The target is a DUF4833 domain-containing protein from Sphingobacterium.

Target sequence: MKNLINSIYLLFCTAISSFAQEGYPTPAINPKFLFYIQHSEGHNTYVYEANMIDKLNFDNKNPIKNYRILYDKNGEIRPLTGIQQKFAYGIKSKELENNTFEIKIVSYANQPLYLKIDKTGKPYVETVVNGHKLNLQRIFIKQKEGTSGLGTQVEYLLFYGTDHYGKKVHEKLIP

Starting nanobody, numbered sequentially along its chain: QVQLQESGGGLVQAGGSLRLSCAASGNIFNLNAMGWYRQAPGKEREFVAAISRRGETDYADSVKGRFTISRDNAKNTVYLQMNSLKPEDTAVYYCASIVFEYWGQGTQVTVSS

Predicted complex (target, then binder):
């Protein structure tokens, strides 16, 4: 009994320790949550939520809304500025069949995302990275250490999510 | 360390022109949407102009038709050509990465009447 309890505690501590060593906060999850974007050198988190007109239907004109969490300002929630929407983390969407939208992040339009609803009415985003399909939860952008501003270099991106069995997976993409 | 270095500021008469430059010492300038912001004493920093990786531009209404943003990827440099300057254009001008919300040290522009 003690050994089983210690094993469970050790696994839980290892997961918590690993996450704490990264030092990146996890935004609160709500029923409309889709995914978030974080940068290795930033303290801001960009959150994307489904914009639902009822429990089963997206707003066809604006199916996703986004905001930023400013952790360097005690987690203050702010909208993206018009310029951030246009040039950085805004969304372009195109309605497809079966209550599905193709969405693209304006600064990374080569990676299409697919907004869908599951059988329980829960919205989610599906994408394919390195030939592997996943339900997206997080995009992490690793900047080269010591770079900032105009000189920022992106070393890689990590796409975190779940596979079709619900197993947590991630895919690394080198730009 | 990579640095943002604004230059080209100074004192100019109303109606005159200045060209601001922002050079990055790194080699990923082409991966960022770039912009210029300005801040006058006692005021909040405000957007001036932006240019995407692919060259799409946008401007604050107060500068449209007078200011032009451009980029030279071979020199890792973004420029702000400022024409028909007015005293209300007086501010510290900051070069910025829009994606990462980082700022340079700024360059002073002073427009005398």
């Amino acid at each position: 009994m003690k050994n089983l309890i210690n094993s469970i505690y050790l696994l839980f501590c290892t997961a918590i320790s690993s996450f704490a060593q990264e030092g990146y906060p996890t935004p609160a999850i709500n029923p409309k949550f889709l995914f978030y974007i974080q940068h290795s050198e930033g303290h801001n988190t960009y959150v994307y939520e489904a914009n639902m007109i009822d429990k089963l239907n997206f707003d066809n004109k604006n199916p996703i809304k986004n905001y930023r969490i400013l952790y360097d300002k005690n987690g203050e929630i702010r909208p993206l500025t018009g310029i951030q929407q246009k040039f950085a983390y805004g969304i372009k969407s195109k309605e497809l069949e079966n209550n599905t939208f193709e969405i693209k992040i304006v600064s990374y339009a080569n990676q299409p995302l697919y907004l869908k609803i599951d059988k329980t009415g829960k919205p989610y985003v599906e994408t394919v990275v390195n030939g592997h399909k996943l339900n997206l939860q997080r995009i992490f952008i690793k900047q080269k250490e010591g770079t900032s501003g105009l000189g920022t270099q992106v070393e890689y991106l990590l796409f975190y999510g779940t596979d079709h069995y619900g197993k947590k997976v991630h895919e690394k993409l080198i730009p | 360390q990579v640095q943002l270095q604004e230059s080209g500021g100074g004192l100019v008469q109303a109606g005159g022109s200045l060209r601001l430059s922002c050079a990055a010492s790194g080699n990923i300038f082409n991966l960022n949407a770039m912009g210029w912001y300005r801040q006058a004493p006692g005021k909040e920093r405000e957007f001036v102009a932006a240019i995407s990786r692919r060259g799409e531009t946008d401007y604050a209404d107060s500068v449209k038709g007078r200011f032009t943003i451009s980029r030279d990827n071979a020199k890792n440099t973004v420029y702000l050509q400022m024409n028909s300057l007015k005293p209300e254009d007086t501010a510290v001008y900051y070069c910025a990465s829009i994606v990462f919300e980082y700022w340079g040290q700024g360059t002073q522009v002073t427009v005398s009447s």

All structures and binding effects described here are computed, not measured.

What does A50→M, in the binder's CDR2, do to the starting design?

Prediction: It is expected to weaken binding. Methionine is much longer than alanine, but neither design can be placed reliably on the target, so contacts cannot explain the result.

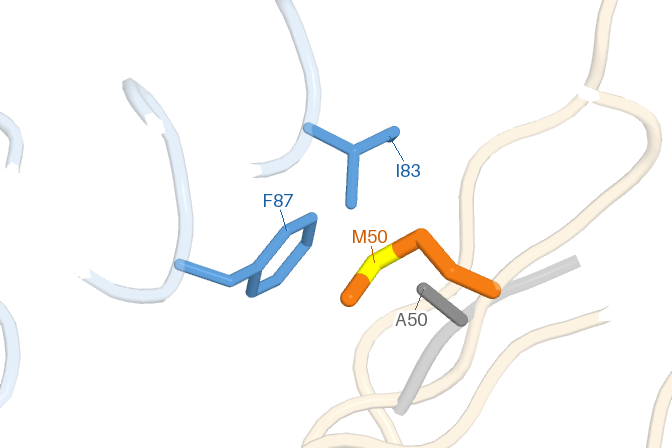
A50→M near target I83 and F87, with the old side chain gray, the new one orange and target residues blue. These views use one predicted model apiece and draw its polar contacts as dashes; the description keeps to bonds found in a majority of the models.

What if CDR2 instead trades an acid for a hydrophobic residue, with D58→I?

Prediction: This should weaken binding. There is still no dependable model of the complex to show why.

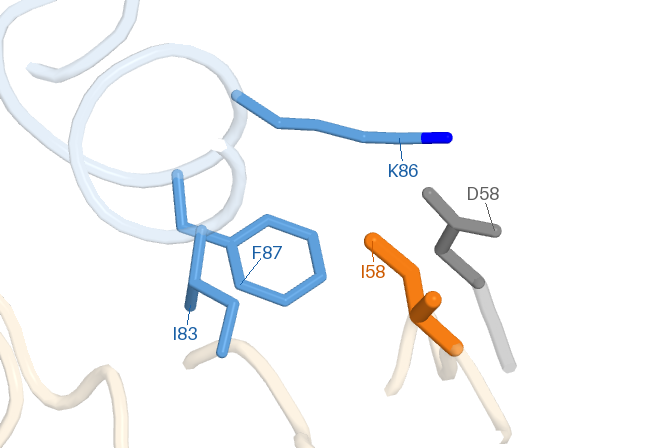
D58→I beside target I83, K86 and F87.

How does D58→P fare at the same position?

Prediction: Proline is also computed to weaken binding. It may constrain the backbone unfavorably, though no reliable contacts are available. The starting design stays.

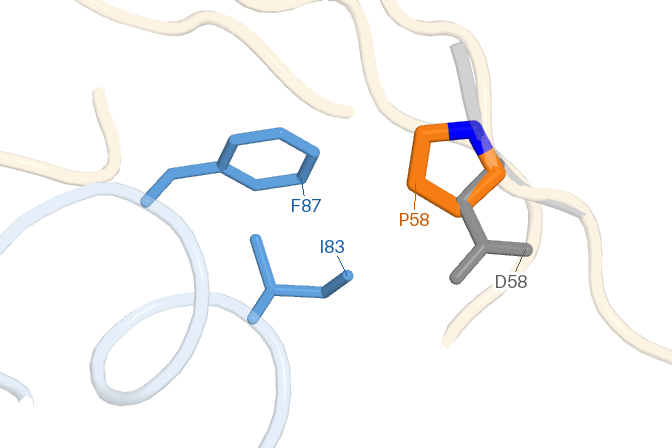
D58→P near target I83 and F87, with the old binder laid onto the new pose.

What happens when G26→S, D58→E and V99→L change all three CDRs?

Prediction: The variant is predicted to strengthen binding greatly, and becomes the best design so far. The binder now settles into a defined position. Its E58, longer than aspartate, forms a salt bridge with target K86 and rests against I83 and F87. Its L99 packs against target A88 and Y89, with a backbone hydrogen bond to Y89. Binder S26 makes no lasting contact, so the other edits seem likelier contributors, though none is tested alone.

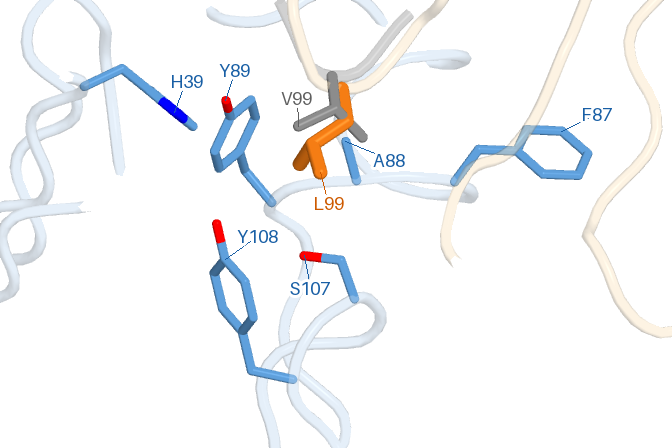
V99→L among target F87, A88, Y89 and S107.

On this new base, what comes of N27→P, I51→W and Y102→I?

Prediction: Together they are expected to weaken binding. In CDR3, Y102 lay against target loop residues G149 and L150, whereas isoleucine only grazes Q143. Binder positions 27 and 51 remain marginal. The binder shifts, gaining contacts elsewhere but losing others with target L150 and T152, apparently a poor exchange.

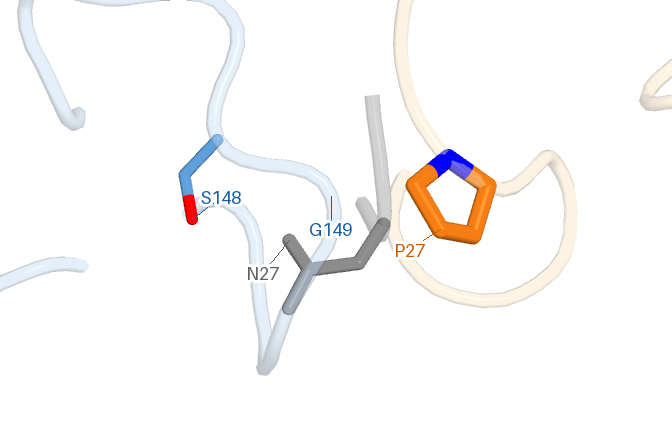
N27→P near target S148 and G149, with the old binder laid onto the new pose.

How about I28→L, A50→L and E101→V?

Prediction: These should weaken binding greatly, and the binder loses its defined placement. E101 in CDR3 formed a salt bridge with target R68 and hydrogen bonds with N44, Y46 and Q84, which valine's side chain cannot do. The other edits may also disturb packing against target T152 and F87.

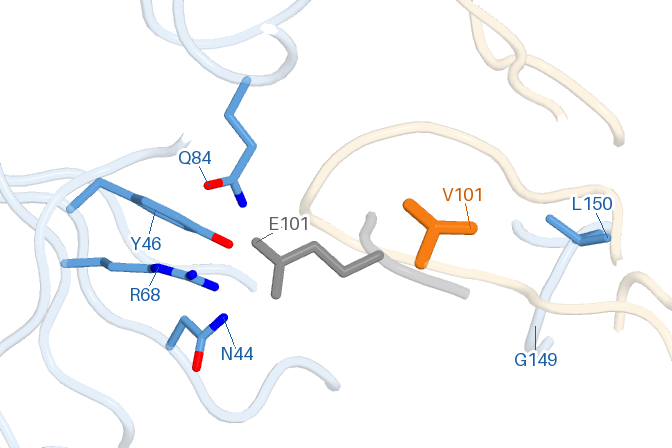
E101→V near target N44, Y46, R68 and Q84, with the variant laid onto the earlier pose.

What follows from N27→Q, I98→S and Y102→E?

Prediction: Modelled binding weakens sharply, with no reliable complex. Binder I98 sat against target I83 and F87, and binder Y102 against G149 and L150. A small polar residue and an acid probably suit these nonpolar surfaces poorly. Binder N27 had only brushed target Q153.

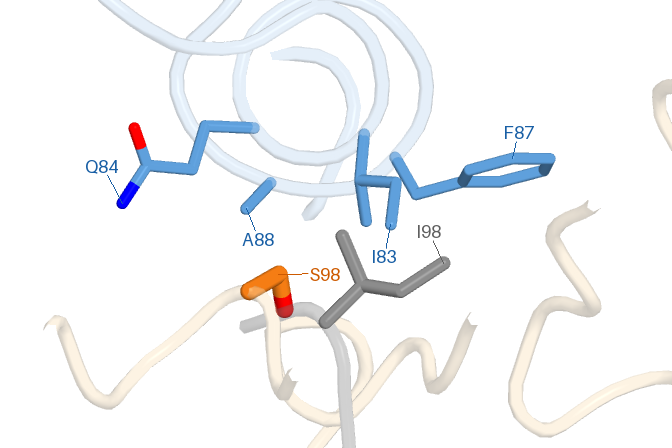
I98→S beside target I83, Q84, F87 and A88.

What do N30→S and N32→D do in CDR1?

Prediction: They are predicted to strengthen binding, and both are carried forward. Their own contacts explain little: neither asparagine held the target steadily, S30 just brushes target Q153, and D32 has no stable partner. The gain may come from a shift that brings binder L31, A50 and E56 against target Q153, I83 and F87, respectively, while some contacts with G149 and L150 disappear.

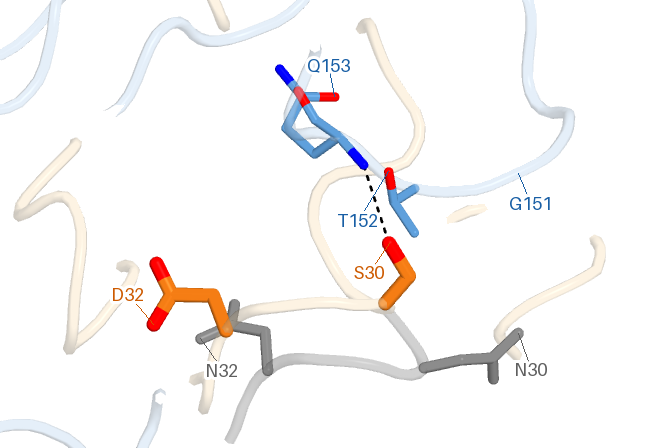
N30→S and N32→D near target G151, T152 and Q153.

How does the updated design respond to N27→T and F100→Q?

Prediction: The pair is computed to weaken binding greatly. F100 in CDR3 lay against target H39 and Q143. Glutamine hydrogen-bonds to both, but may be a poor substitute for the aromatic ring, and binder Y102 loses its bond to Q143. Meanwhile, binder position 27 trades contacts with target G149 and G151 for T147, S148 and T152, so either edit could be responsible.

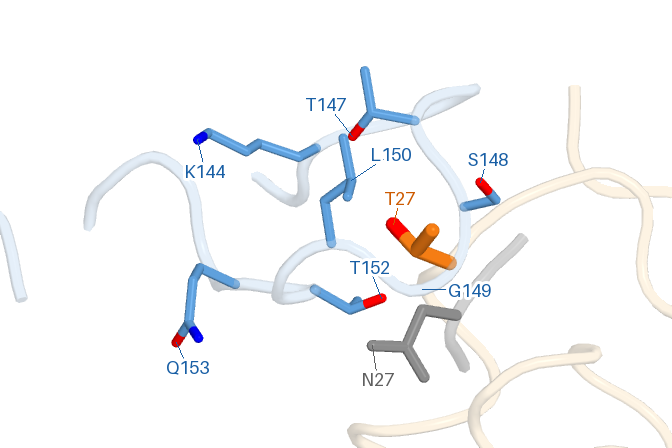
N27→T beside the target loop containing T147, S148, G149 and T152.

What is the effect of N27→H, E56→I and I98→F?

Prediction: They should weaken binding severely, leaving no trustworthy placement. Isoleucine cannot keep the salt bridge from binder E56 to target K86, and phenylalanine may crowd the spot where binder I98 met I83 and Q84. The hydrogen bond from binder N27 to the backbone of target G151 is also at risk.

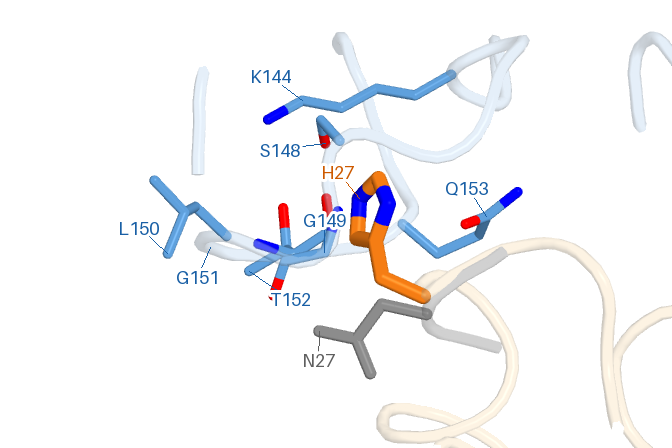
N27→H near target G149, G151 and T152, with the variant laid onto the earlier pose.

What about I51→Y with E101→Q?

Prediction: Expected binding weakens greatly, and the complex becomes uncertain. Glutamine keeps glutamate's size and can hydrogen-bond, but lacks the charge to pair with target R68. That suggests the charge matters, although a bulky tyrosine at binder position 51, previously just grazing target F87, could also be harmful.

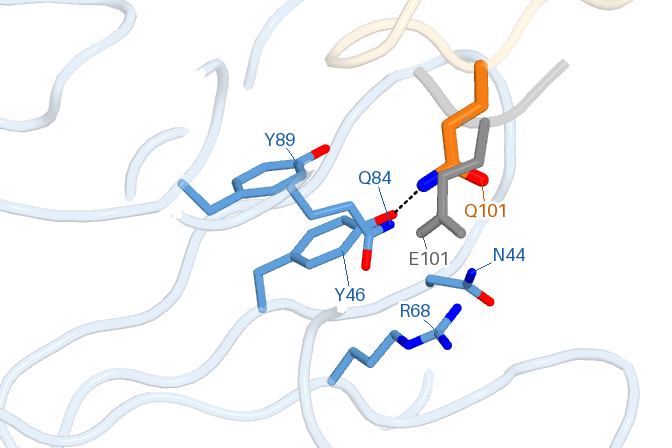
E101→Q among target N44, Y46, R68 and Q84.

Where do the CDR2 edits S52→Q, R53→K and E58→M lead?

Prediction: They are predicted to weaken binding greatly. Binder M58 still lies against target I83 and F87 but forfeits the salt bridge to K86. Binder Q52 adds a hydrogen bond to the backbone of target F87, while K53 loses arginine's faint contact with target S107. The binder shifts and sheds other contacts, which the new bond apparently cannot offset.

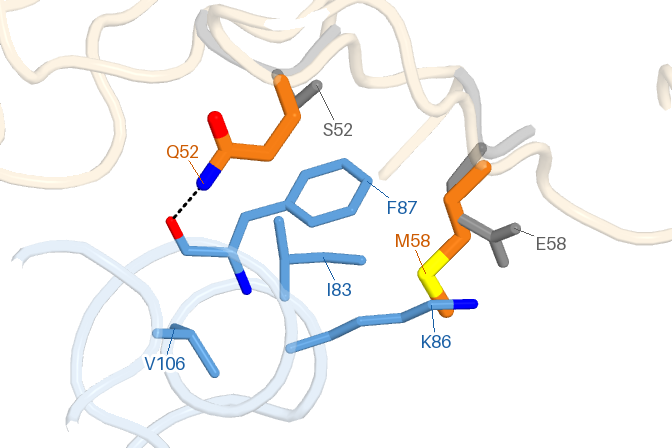
E58→M and S52→Q around target I83, K86 and F87.

What does shortening a CDR1 side chain with L31→V do?

Prediction: This edit is computed to strengthen binding, and joins the best design so far. Leucine touched target Q153 and V154, while valine keeps only V154. Binder V2 now reaches Q153, and binder F100 reaches target I141, so the smaller side chain may let other residues fit more closely.

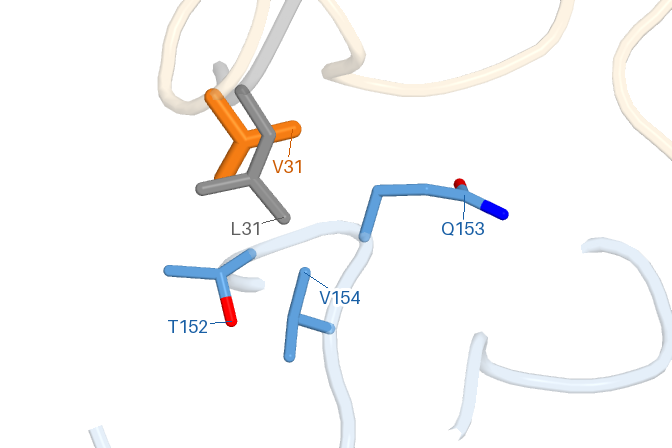
L31→V beside target T152, Q153 and V154.

And what of trimming CDR2 with A50→G and E56→S?

Prediction: The variant should weaken binding. Binder A50 nestled against target I83 and F87, and binder E56 touched F87 while pairing with K86. Both replacements merely skim F87, so lost packing and lost charge are plausible causes.

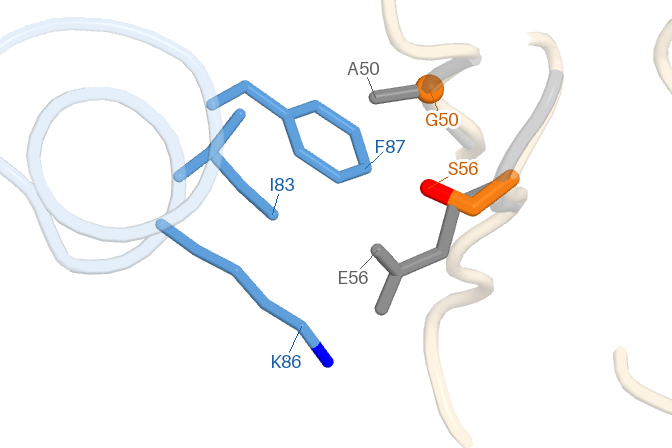
A50→G and E56→S near target I83, K86 and F87.

How do A33→K and Y102→G play out?

Prediction: They are expected to weaken binding greatly, with no settled complex. Lysine may be too large where binder A33 meets target F87. Glycine removes the side chain of binder Y102, by now hydrogen-bonded to target E41 and Q143, and may loosen CDR3.

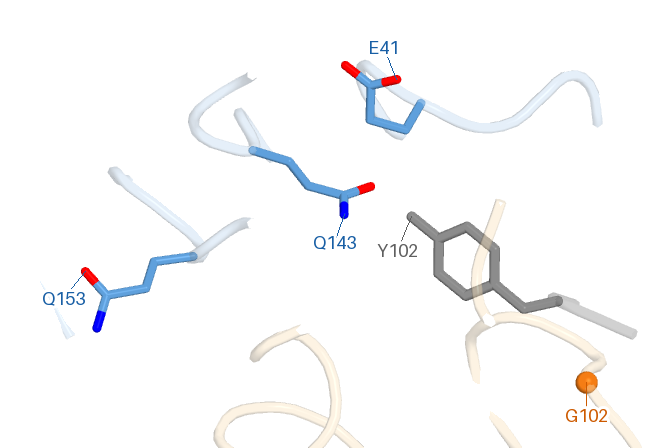
Y102→G near target E41, Q143 and Q153.

What happens with I98→L, which swaps one isomer for another?

Prediction: This edit alone is predicted to weaken binding greatly, and the binder can no longer be placed reliably. I98 fitted against target I83 and Q84. Leucine is similarly hydrophobic but branches farther from the backbone, so shape seems critical, either for packing or for the conformation of CDR3.

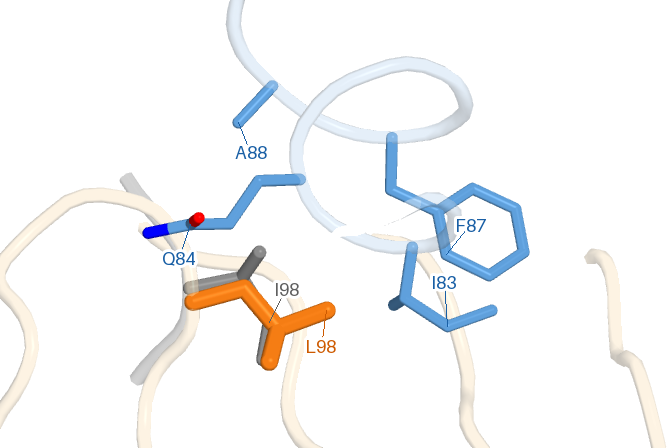
I98→L beside target I83, Q84, F87 and A88.

What results from S30→P and E56→D?

Prediction: Computed binding weakens greatly. Binder D56 keeps the charge and still touches target F87, but seems too short to bridge to K86. Proline loses serine's light contact with target T152 and may reshape CDR1. The binder shifts, and its V2 and S26 let go of target Q153.

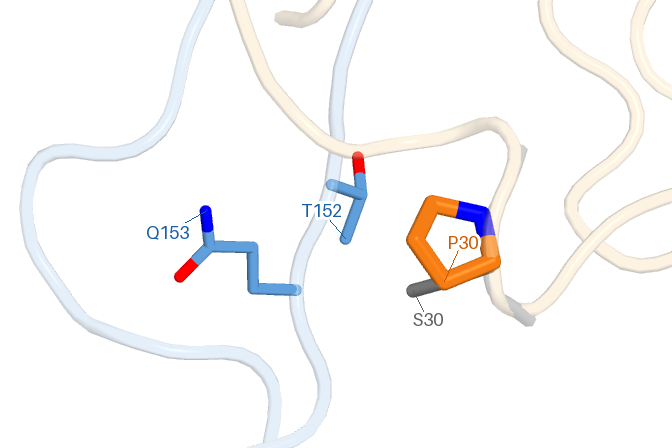
S30→P near target T152 and Q153.

The best design overall carries G26→S, N30→S, L31→V, N32→D, D58→E and V99→L. Together they are predicted to strengthen binding greatly over the start, with a confidently modelled interface.

Final sequence: QVQLQESGGGLVQAGGSLRLSCAASSNIFSVDAMGWYRQAPGKEREFVAAISRRGETEYADSVKGRFTISRDNAKNTVYLQMNSLKPEDTAVYYCASILFEYWGQGTQVTVSS

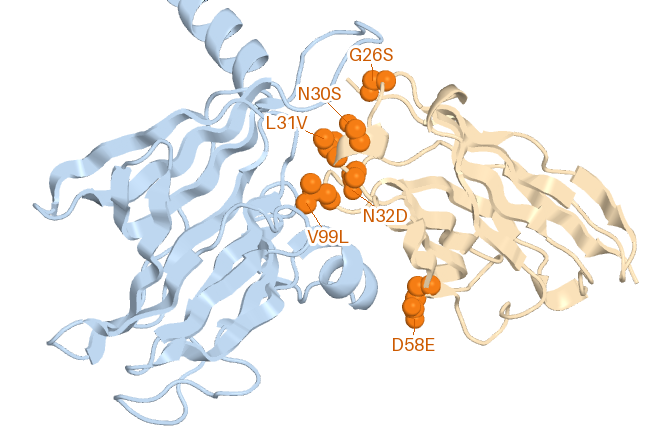
The final complex, with the target pale blue, the binder pale orange and side chains that differ from the start as orange spheres.

For this target, the predictions favor close packing around its helical I83 and F87, supplied by small binder residues A33, A50 and S52 alongside F47 and I98. They also favor glutamates at binder positions 56 and 58, long enough to pair with target K86.

In CDR3, the favored pattern is isoleucine at 98, leucine at 99 against target A88 and Y89, and an aromatic ring at 100 against H39, I141, Q143 and V154. Glutamate at 101 serves the polar site around target R68, and tyrosine at 102 bonds to target E41 and Q143. In CDR1, a compact valine at 31 suits target V154.

The clearest thing to avoid is leucine at binder position 98. With less certainty, because those edits came in groups, the predictions also discourage removing the acids at 56, 58 and 101, shortening E56, enlarging A33 or A50 within this interface, and giving up the rings at 100 and 102.